# Side-chain changes in a nanobody against a DUF6968 family protein

The target is a DUF6968 family protein from Brevibacterium aurantiacum.

Target sequence: MFTHIFYSHFHGASVRVSMDRPQQQHDGDYYCTVNIQCAKAEVDTSMNAYGVDPFQAIEAAVTIARAQMKHMDPELIVS

Starting nanobody, numbered sequentially along the chain: QVQLQESGGGLVQAGGSLRLSCAASGNRRLLELLGWYRQAPGKEREFVAAIFRNGSTVYADSVKGRFTISRDNAKNTVYLQMNSLKPEDTAVYYCASLLGNYWGQGTQVTVSS

The predicted pose of the binder on its target:
Amino acid sequence: MFTHIFYSHFHGASVRVSMDRPQQQHDGDYYCTVNIQCAKAEVDTSMNAYGVDPFQAIEAAVTIARAQMKHMDPELIVS
Amino acid sequence: QVQLQESGGGLVQAGGSLRLSCAASGNRRLLELLGWYRQAPGKEREFVAAIFRNGSTVYADSVKGRFTISRDNAKNTVYLQMNSLKPEDTAVYYCASLLGNYWGQGTQVTVSS
């Protein structure tokens, strides 16, 4: 599991982003779980990013996590 | 820049289905990751689902198994099939370009018991 904590100027609070290792579903596809937590904003969202192999799932999870960081702090530069 | 136009919202009874559409246009890189957020009265906007150009999908746990996101890359149109709808799904649904932080005007979905 991977966890990153940053301060959101927009919410005036720390935000925790976590990502689990890829796991395989019964249908053969893979997913990574990303969680976004910010207690002050009452955010506790879990989401699953899917791919046909573990690397595609990881790529999707990283991309969504970075997009969520920008959503939680629009001043954050995410290229 | 990105333009996003939602359609397909409406009133439906619990247990029913709706299909939302979002026509997207603009900067090609910013159309790579398209999706949906929703906002109920008095609550913050929450993530629902997103889909990459390559077909990879992301779903919030709250809609897993009930909602399906898809896209037509030739038309740059994203769809959200919402099944087994519940009153707690009532919200304004926003189409989004997640990489560019662009939003549509929203479409109302109301689920009656």
């Amino acid at each position: 599991m991977f966890t990153h904590i940053f301060y959101s100027h927009f919410h005036g609070a720390s935000v925790r982003v976590s990502m689990d290792r890829p796991q395989q579903q019964h249908d053969g596809d893979y997913y990574c779980t990303v969680n976004i937590q910010c207690a002050k904003a009452e955010v506790d969202t879990s989401m699953n990013a899917y791919g046909v192999d573990p690397f595609q799932a990881i790529e999707a999870a990283v991309t969504i996590a970075r997009a969520q960081m920008k959503h939680m702090d629009p001043e954050l530069i995410v290229s | 820049q990105v333009q996003l136009q939602e359609s397909g919202g409406g009133l439906v009874q619990a247990g029913g289905s709706l299909r939302l559409s979002c026509a997207a246009s603009g900067n090609r890189r910013l159309l790579e990751l398209l999706g949906w957020y929703r906002q109920a009265p008095g609550k913050e906007r929450e993530f629902v689902a997103a889909i990459f150009r390559n077909g990879s999908t992301v779903y919030a746990d709250s809609v897993k198994g009930r909602f399906t996101i898809s896209r037509d890359n030739a038309k740059n149109t994203v769809y959200l099939q919402m099944n087994s709808l519940k009153p707690e799904d009532t919200a304004v649904y926003y189409c989004a370009s997640l990489l560019g932080n662009y939003w549509g005007q929203g479409t109302q979905v109301t689920v009656s018991s």

All structures and binding effects described here, however plausible, are computed predictions and have not been measured.

## Phe52Ser

Seemingly, the Phe52Ser variant's predicted affinity is far lower than that of the parent sequence, here the starting nanobody. In the parent, the CDR2 residue Phe52 rests against Ala60 and Thr63 on a target helix. With serine, the model finds no reliable binding arrangement. A small hydroxyl side chain probably cannot cover this largely nonpolar patch, and Phe52 stays.

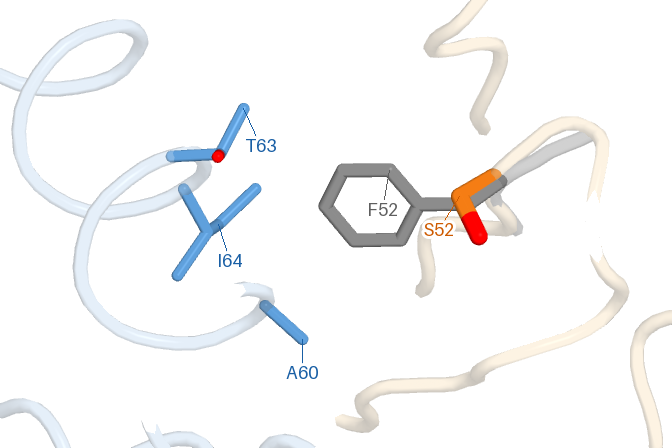
Phe52Ser laid onto the parent's pose near Ala60, Thr63 and Ile64, with the old side chain gray, the new one orange and the target's residues blue. In every panel, a dashed line is a polar contact in that particular model; the text counts only contacts that most of the models share.

## Thr57Ile + Val58Tyr

Computed affinity after Thr57Ile + Val58Tyr stands far below that of the parent sequence. In the parent's CDR2, Thr57 forms a backbone-to-backbone hydrogen bond with target Tyr50, while Val58 nestles among target Met47, Ala49 and Ile64, where strand meets helix. The variant cannot be placed with confidence. Tyrosine may be too large for that recess, but the two changes cannot be judged separately, and neither is kept.

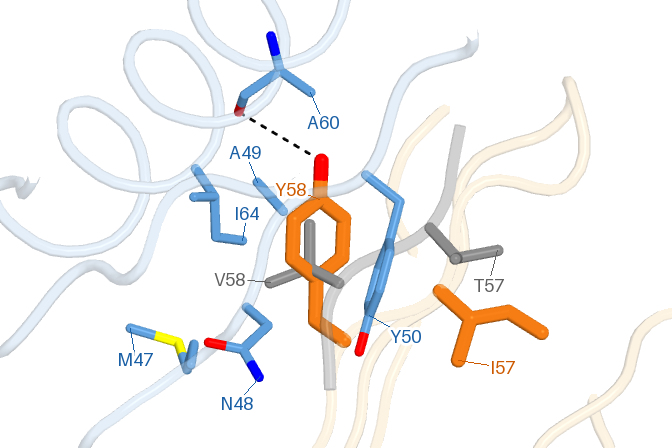
Thr57Ile + Val58Tyr beside target Met47, Ala49, Tyr50 and Ile64.

## Asn54Tyr + Ser56Asn

In our computational screen, Asn54Tyr + Ser56Asn is predicted to leave binding about the same. Tyr54, like the asparagine it replaces in CDR2, only grazes target Gln56. Ser56 has just glancing contacts, whereas Asn56 hydrogen-bonds to the target's Tyr50 backbone and to Gln56, against which it also lies. Framework Tyr37 gains packing against target Gln68.

The new hydrogen bonds may merely replace bonds to water, which would explain their lack of net benefit. The parent is retained.

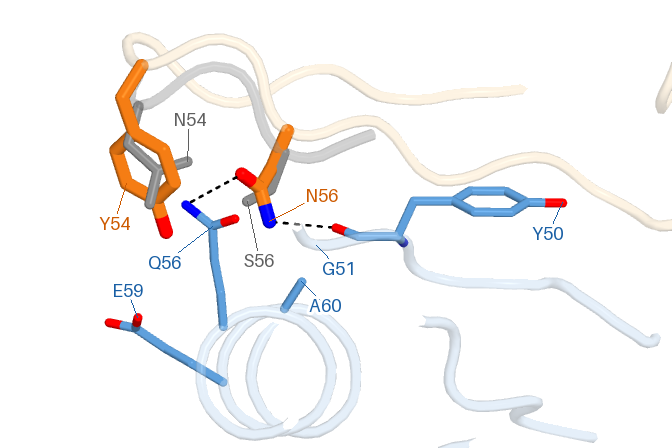
Asn54Tyr + Ser56Asn near target Tyr50, Gly51, Gln56 and Glu59.

## Ala50Val

The Ala50Val variant's modelled affinity is much lower than the parent's. Ala50 of CDR2 makes only light contact with target Ile64, yet adding two methyl groups leaves the complex without a dependable pose. Light contact need not mean spare room: the branched valine may crowd Ile64 or neighboring binder side chains. Alanine remains.

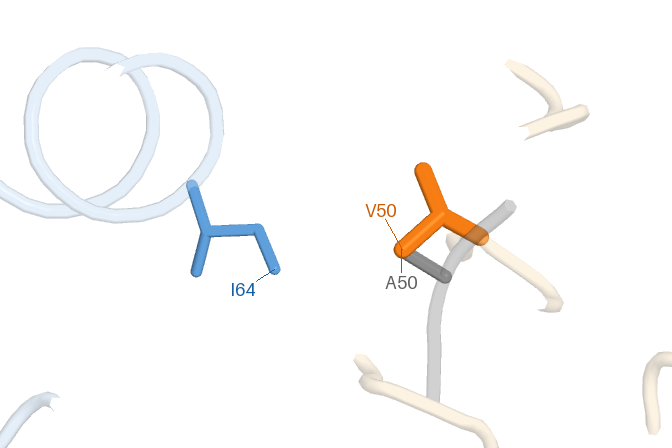
Ala50Val next to target Ile64.

## Leu33Ile + Phe52Ser

Predicted affinity after Leu33Ile + Phe52Ser falls well below that of the parent sequence. In the parent, Leu33 of CDR1 brushes target Thr63 and Ile64, and Phe52 covers target Ala60 and Thr63. No convincing complex emerges for the variant. Since Phe52Ser alone has the same effect, the result says little about isoleucine at position 33. Both changes are dropped.

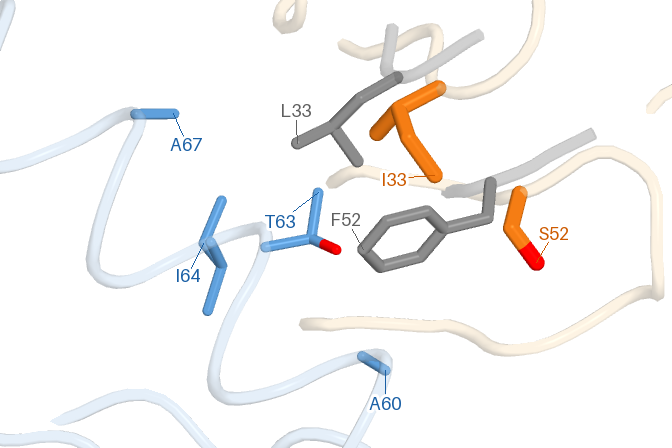
Leu33Ile + Phe52Ser facing target Ala60, Thr63, Ile64 and Ala67.

## Leu30Asp

The screen predicts that Leu30Asp strengthens binding. Neither leucine nor aspartate at this CDR1 position makes a lasting contact with the target. Elsewhere, the binder's Ser56 gains a hydrogen bond to the backbone of target Tyr50.

Local contacts do not explain the improvement. Replacing a hydrophobic side chain with a readily hydrated one might alter how the loop settles and so influence the interface indirectly. This variant becomes the parent sequence.

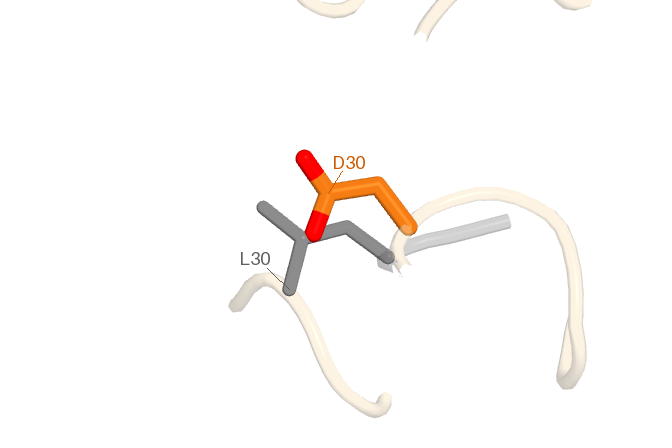
Leu30Asp, with no target residue close enough to be drawn.

## Val58Leu + Tyr59Gln

Compared with the new parent, the Val58Leu + Tyr59Gln variant has far lower predicted affinity. Val58 fills the recess formed by target Met47, Ala49 and Ile64. Its CDR2 neighbor Tyr59 pairs its backbone with that of target Asn48 and sets its ring against target Tyr50.

The variant's position on the target is uncertain. Leucine preserves hydrophobicity but alters shape, while glutamine gives up the aromatic surface. Either could be responsible, and neither is carried forward.

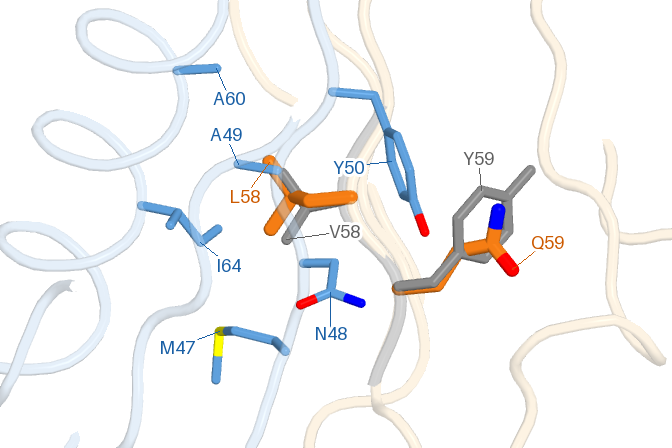
Val58Leu + Tyr59Gln laid onto the parent's pose beside target Met47, Asn48, Ala49, Tyr50 and Ile64.

## Val58Asn

Computed affinity after Val58Asn stands far beneath the parent's, and the model settles on no trustworthy pose. This variant tests position 58 alone. Asparagine is close to valine in size, but it would put an amide among the nonpolar side chains of target Met47, Ala49 and Ile64. Burying that group without hydrogen-bond partners is probably costly, and asparagine also suits an extended strand less well. Val58 stays.

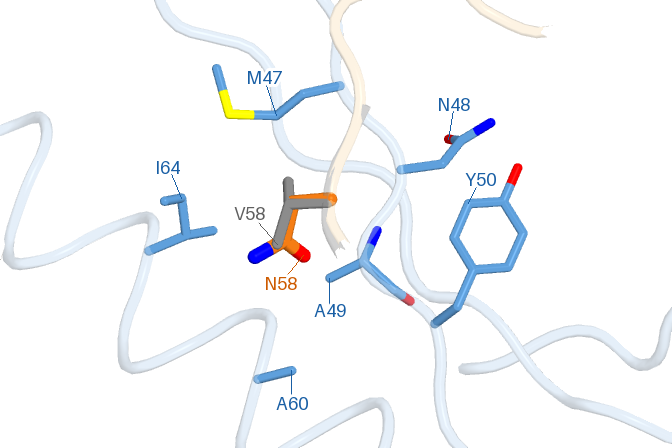
Val58Asn laid onto the parent's pose among target Met47, Ala49 and Ile64.

## Asn54Leu

In the screen, Asn54Leu is predicted to weaken binding. Asn54 lightly contacts target Gln56, whereas Leu54 finds no consistent partner. So small a loss of contact hardly explains the result. This edge of the interface may prefer a side chain with a polar group, which both asparagine and the earlier tyrosine have. The parent is unchanged.

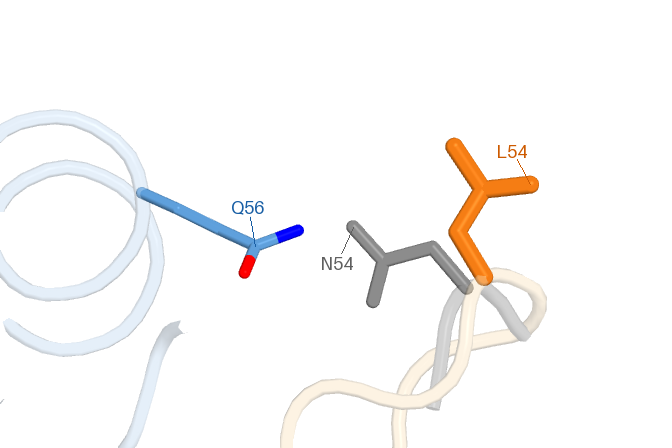
Asn54Leu near target Gln56.

## Phe52Leu

Seemingly, the Phe52Leu variant's predicted affinity is higher than that of the parent sequence. Leucine lies against the same target residues as phenylalanine, Ala60 and Thr63, although framework Tyr37 loses its packing against target His71.

The contacts alone do not account for the gain. Taken with the serine result, it suggests that position 52 needs hydrophobic bulk but no aromatic ring, and that a more compact side chain fits the helix better. Leu52 joins Asp30 in the parent sequence.

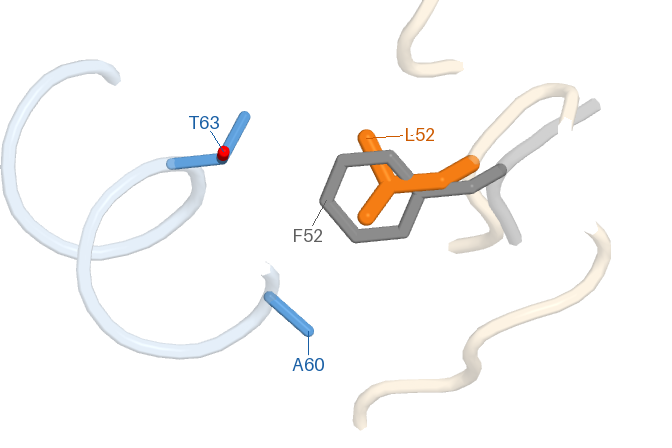
Phe52Leu against target Ala60 and Thr63.

## Arg53Tyr

Modelled affinity after Arg53Tyr is roughly level with that of the parent sequence. Neither side chain at this CDR2 position engages the target persistently, which may be why losing a positive charge matters little. Elsewhere, the binder's Leu33 closes against target Thr63, and Tyr37 regains its contact with target His71. These additions bring no clear advantage, so the parent keeps Arg53.

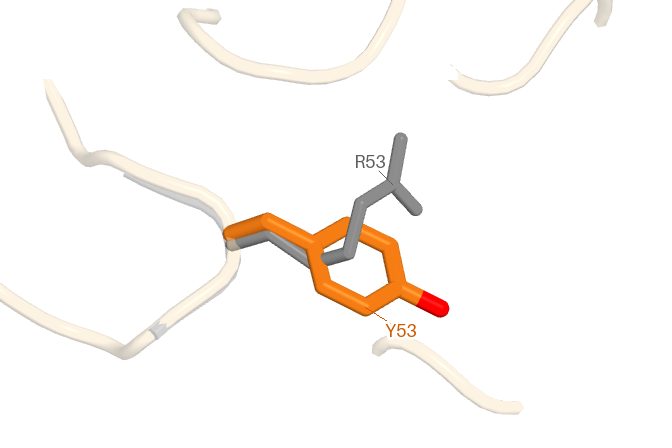
Arg53Tyr, with no target residue near enough to be shown.

## Arg53Tyr + Leu98Pro

The screen predicts stronger binding for Arg53Tyr + Leu98Pro. Tyr53 again makes no sustained target contact. In CDR3, Leu98 only skims target Ile64, Ala67 and Gln68, whereas Pro98 sits firmly against Ala67. The Leu33 and Tyr37 contacts seen with Arg53Tyr alone return, and Tyr37 also presses against target Gln68.

Because Arg53Tyr by itself is about neutral, the gain points to proline, at least in the company of Tyr53. Its compact ring plausibly fits the surface around the small alanine while restraining the CDR3 backbone. Both changes enter the parent sequence.

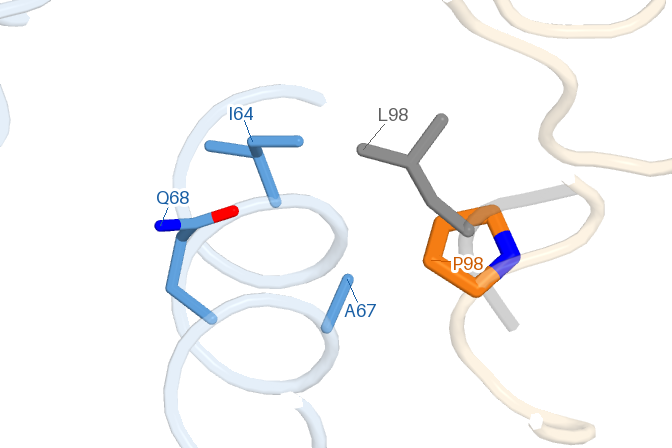
Leu98Pro beside target Ile64, Ala67 and Gln68.

## Ser56Asp

The Ser56Asp variant's computed affinity is far lower than the parent's. Ser56 hydrogen-bonds to the backbone of target Tyr50, but Asp56 loses that bond and has only faint contact with target Tyr50 and Gln56.

Serine and the earlier asparagine, which both make this bond, can donate a hydrogen from their side chains, while ionized aspartate cannot. Its negative charge may also be unwelcome near the target's Glu59. Ser56 is retained.

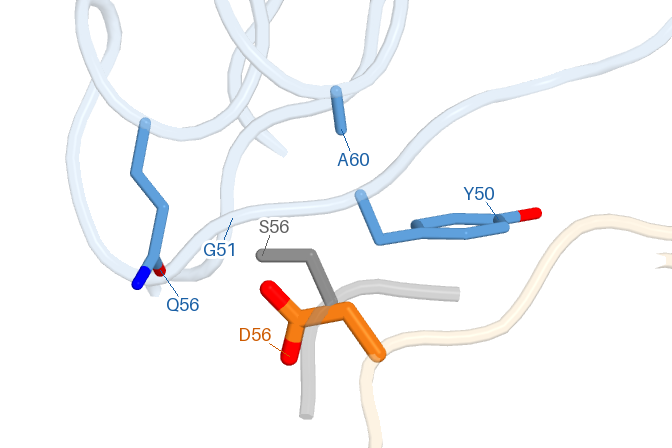
Ser56Asp near target Tyr50, Gly51, Gln56 and Ala60.

## Asn54Leu + Pro98Val

Predicted affinity after Asn54Leu + Pro98Val stands far below that of the parent sequence. Leu54 gives up asparagine's slight contacts with target Gln56 and Glu59. Val98 trades proline's fit against target Ala67 for a backbone hydrogen bond to target His71.

The surrounding contacts shift too. The binder's Tyr37 gains a hydrogen bond to His71, and its Leu33 and Leu99 meet target Ile64 and Thr63, respectively. However, Tyr37 and framework Phe47 lose their packing against target Gln68, and Leu99 leaves target Arg66. Asn54Leu is unfavorable alone in an earlier parent, so valine's share of the loss is uncertain. Neither change is kept.

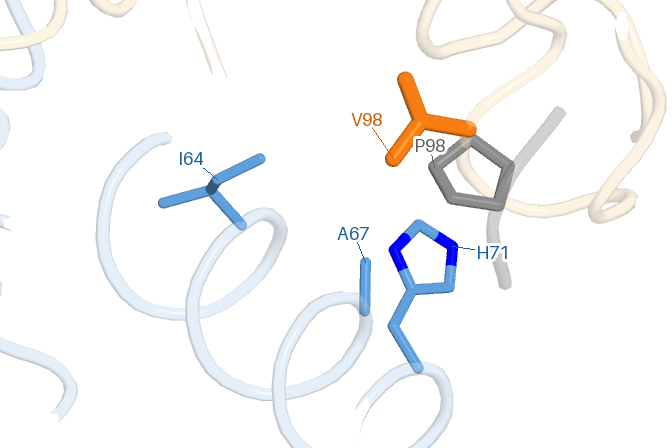
Pro98Val beside target Ile64, Ala67 and His71.

## Leu33Lys + Asn101Arg

In the screen, Leu33Lys + Asn101Arg is predicted to weaken binding greatly. In the parent, Leu33 leans against target Thr63, and Asn101 of CDR3 lies at the fringe, near target Lys70 and Pro74. The variant yields no well-defined complex. Lysine could bury a charge against the helix, and arginine could repel Lys70, but the pair does not reveal which matters more. The parent stands.

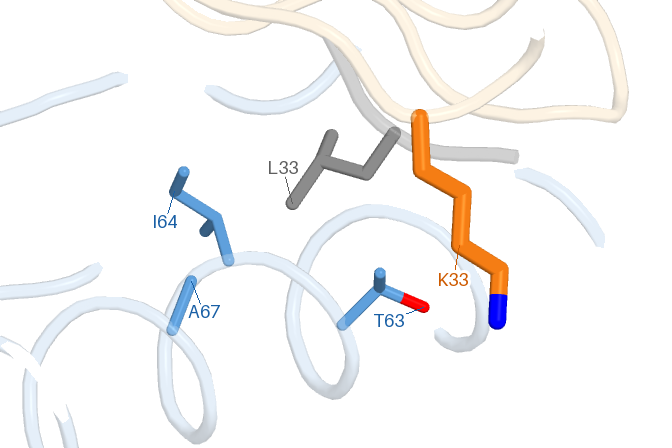
Leu33Lys laid onto the parent's pose facing target Thr63, Ile64 and Ala67.

## Pro98Glu

Compared with the parent sequence, the Pro98Glu variant has much lower modelled affinity. Glutamate loses proline's contact with target Ala67 and finds no stable replacement. As in the Val98 variant, the binder's Tyr37 and Phe47 no longer lie against target Gln68, and Leu99 parts from target Arg66. A new contact between the binder's Lys64 and target Tyr50 does not compensate.

The repeated losses suggest that proline helps seat neighboring residues along the helix, a role for which a flexible, charged side chain is poorly suited. Pro98 stays.

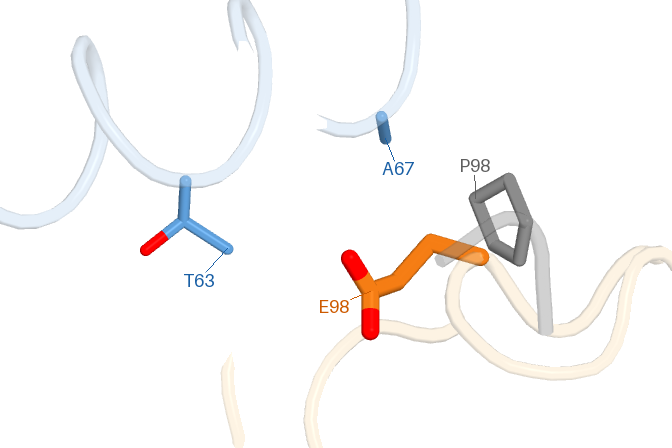
Pro98Glu near target Thr63 and Ala67.

## The overall best design

The best design carries Leu30Asp + Phe52Leu + Arg53Tyr + Leu98Pro. It is predicted to bind far better than the starting nanobody, and its interface is modelled with confidence.

Final sequence: QVQLQESGGGLVQAGGSLRLSCAASGNRRDLELLGWYRQAPGKEREFVAAILYNGSTVYADSVKGRFTISRDNAKNTVYLQMNSLKPEDTAVYYCASPLGNYWGQGTQVTVSS

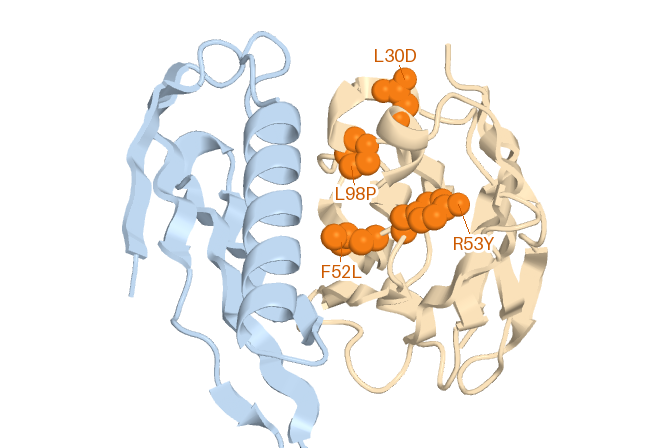
The whole final complex, with the target pale blue, the binder pale orange and the side chains that differ from the start as orange spheres.

## What this target wants from a binder

The predictions favor a binder that pairs with the target's strand and covers the adjacent helix. Along the strand, the backbones of the binder's Thr57, Tyr59 and Asp61 bond to target Tyr50, Asn48 and Ser46, respectively. Position 56 appears to need a neutral hydrogen-bond donor for the Tyr50 backbone. Between strand and helix, compact, hydrophobic Val58 meets target Met47, Ala49 and Ile64, with the binder's Phe47 alongside.

On the helix, the models favor leucine at position 52 against target Ala60 and proline at position 98 against target Ala67. The binder's Leu33 covers target Thr63, Leu99 reaches Arg66 and Ala67, Tyr37 engages Gln68 and His71, and Trp103 also meets His71. Away from the contact surface, aspartate is preferred to leucine at position 30, while position 53 accepts arginine or tyrosine. The binder's Glu32 remains close to the like-charged target Glu59, a possible liability that no variant tests.

The predictions argue against added bulk at position 50, serine at 52, leucine at 54, asparagine at 58 and negative charge at 56 or 98. Overall, they favor close-fitting nonpolar side chains beside an intact backbone pairing, and give little reward for extra contacts as such.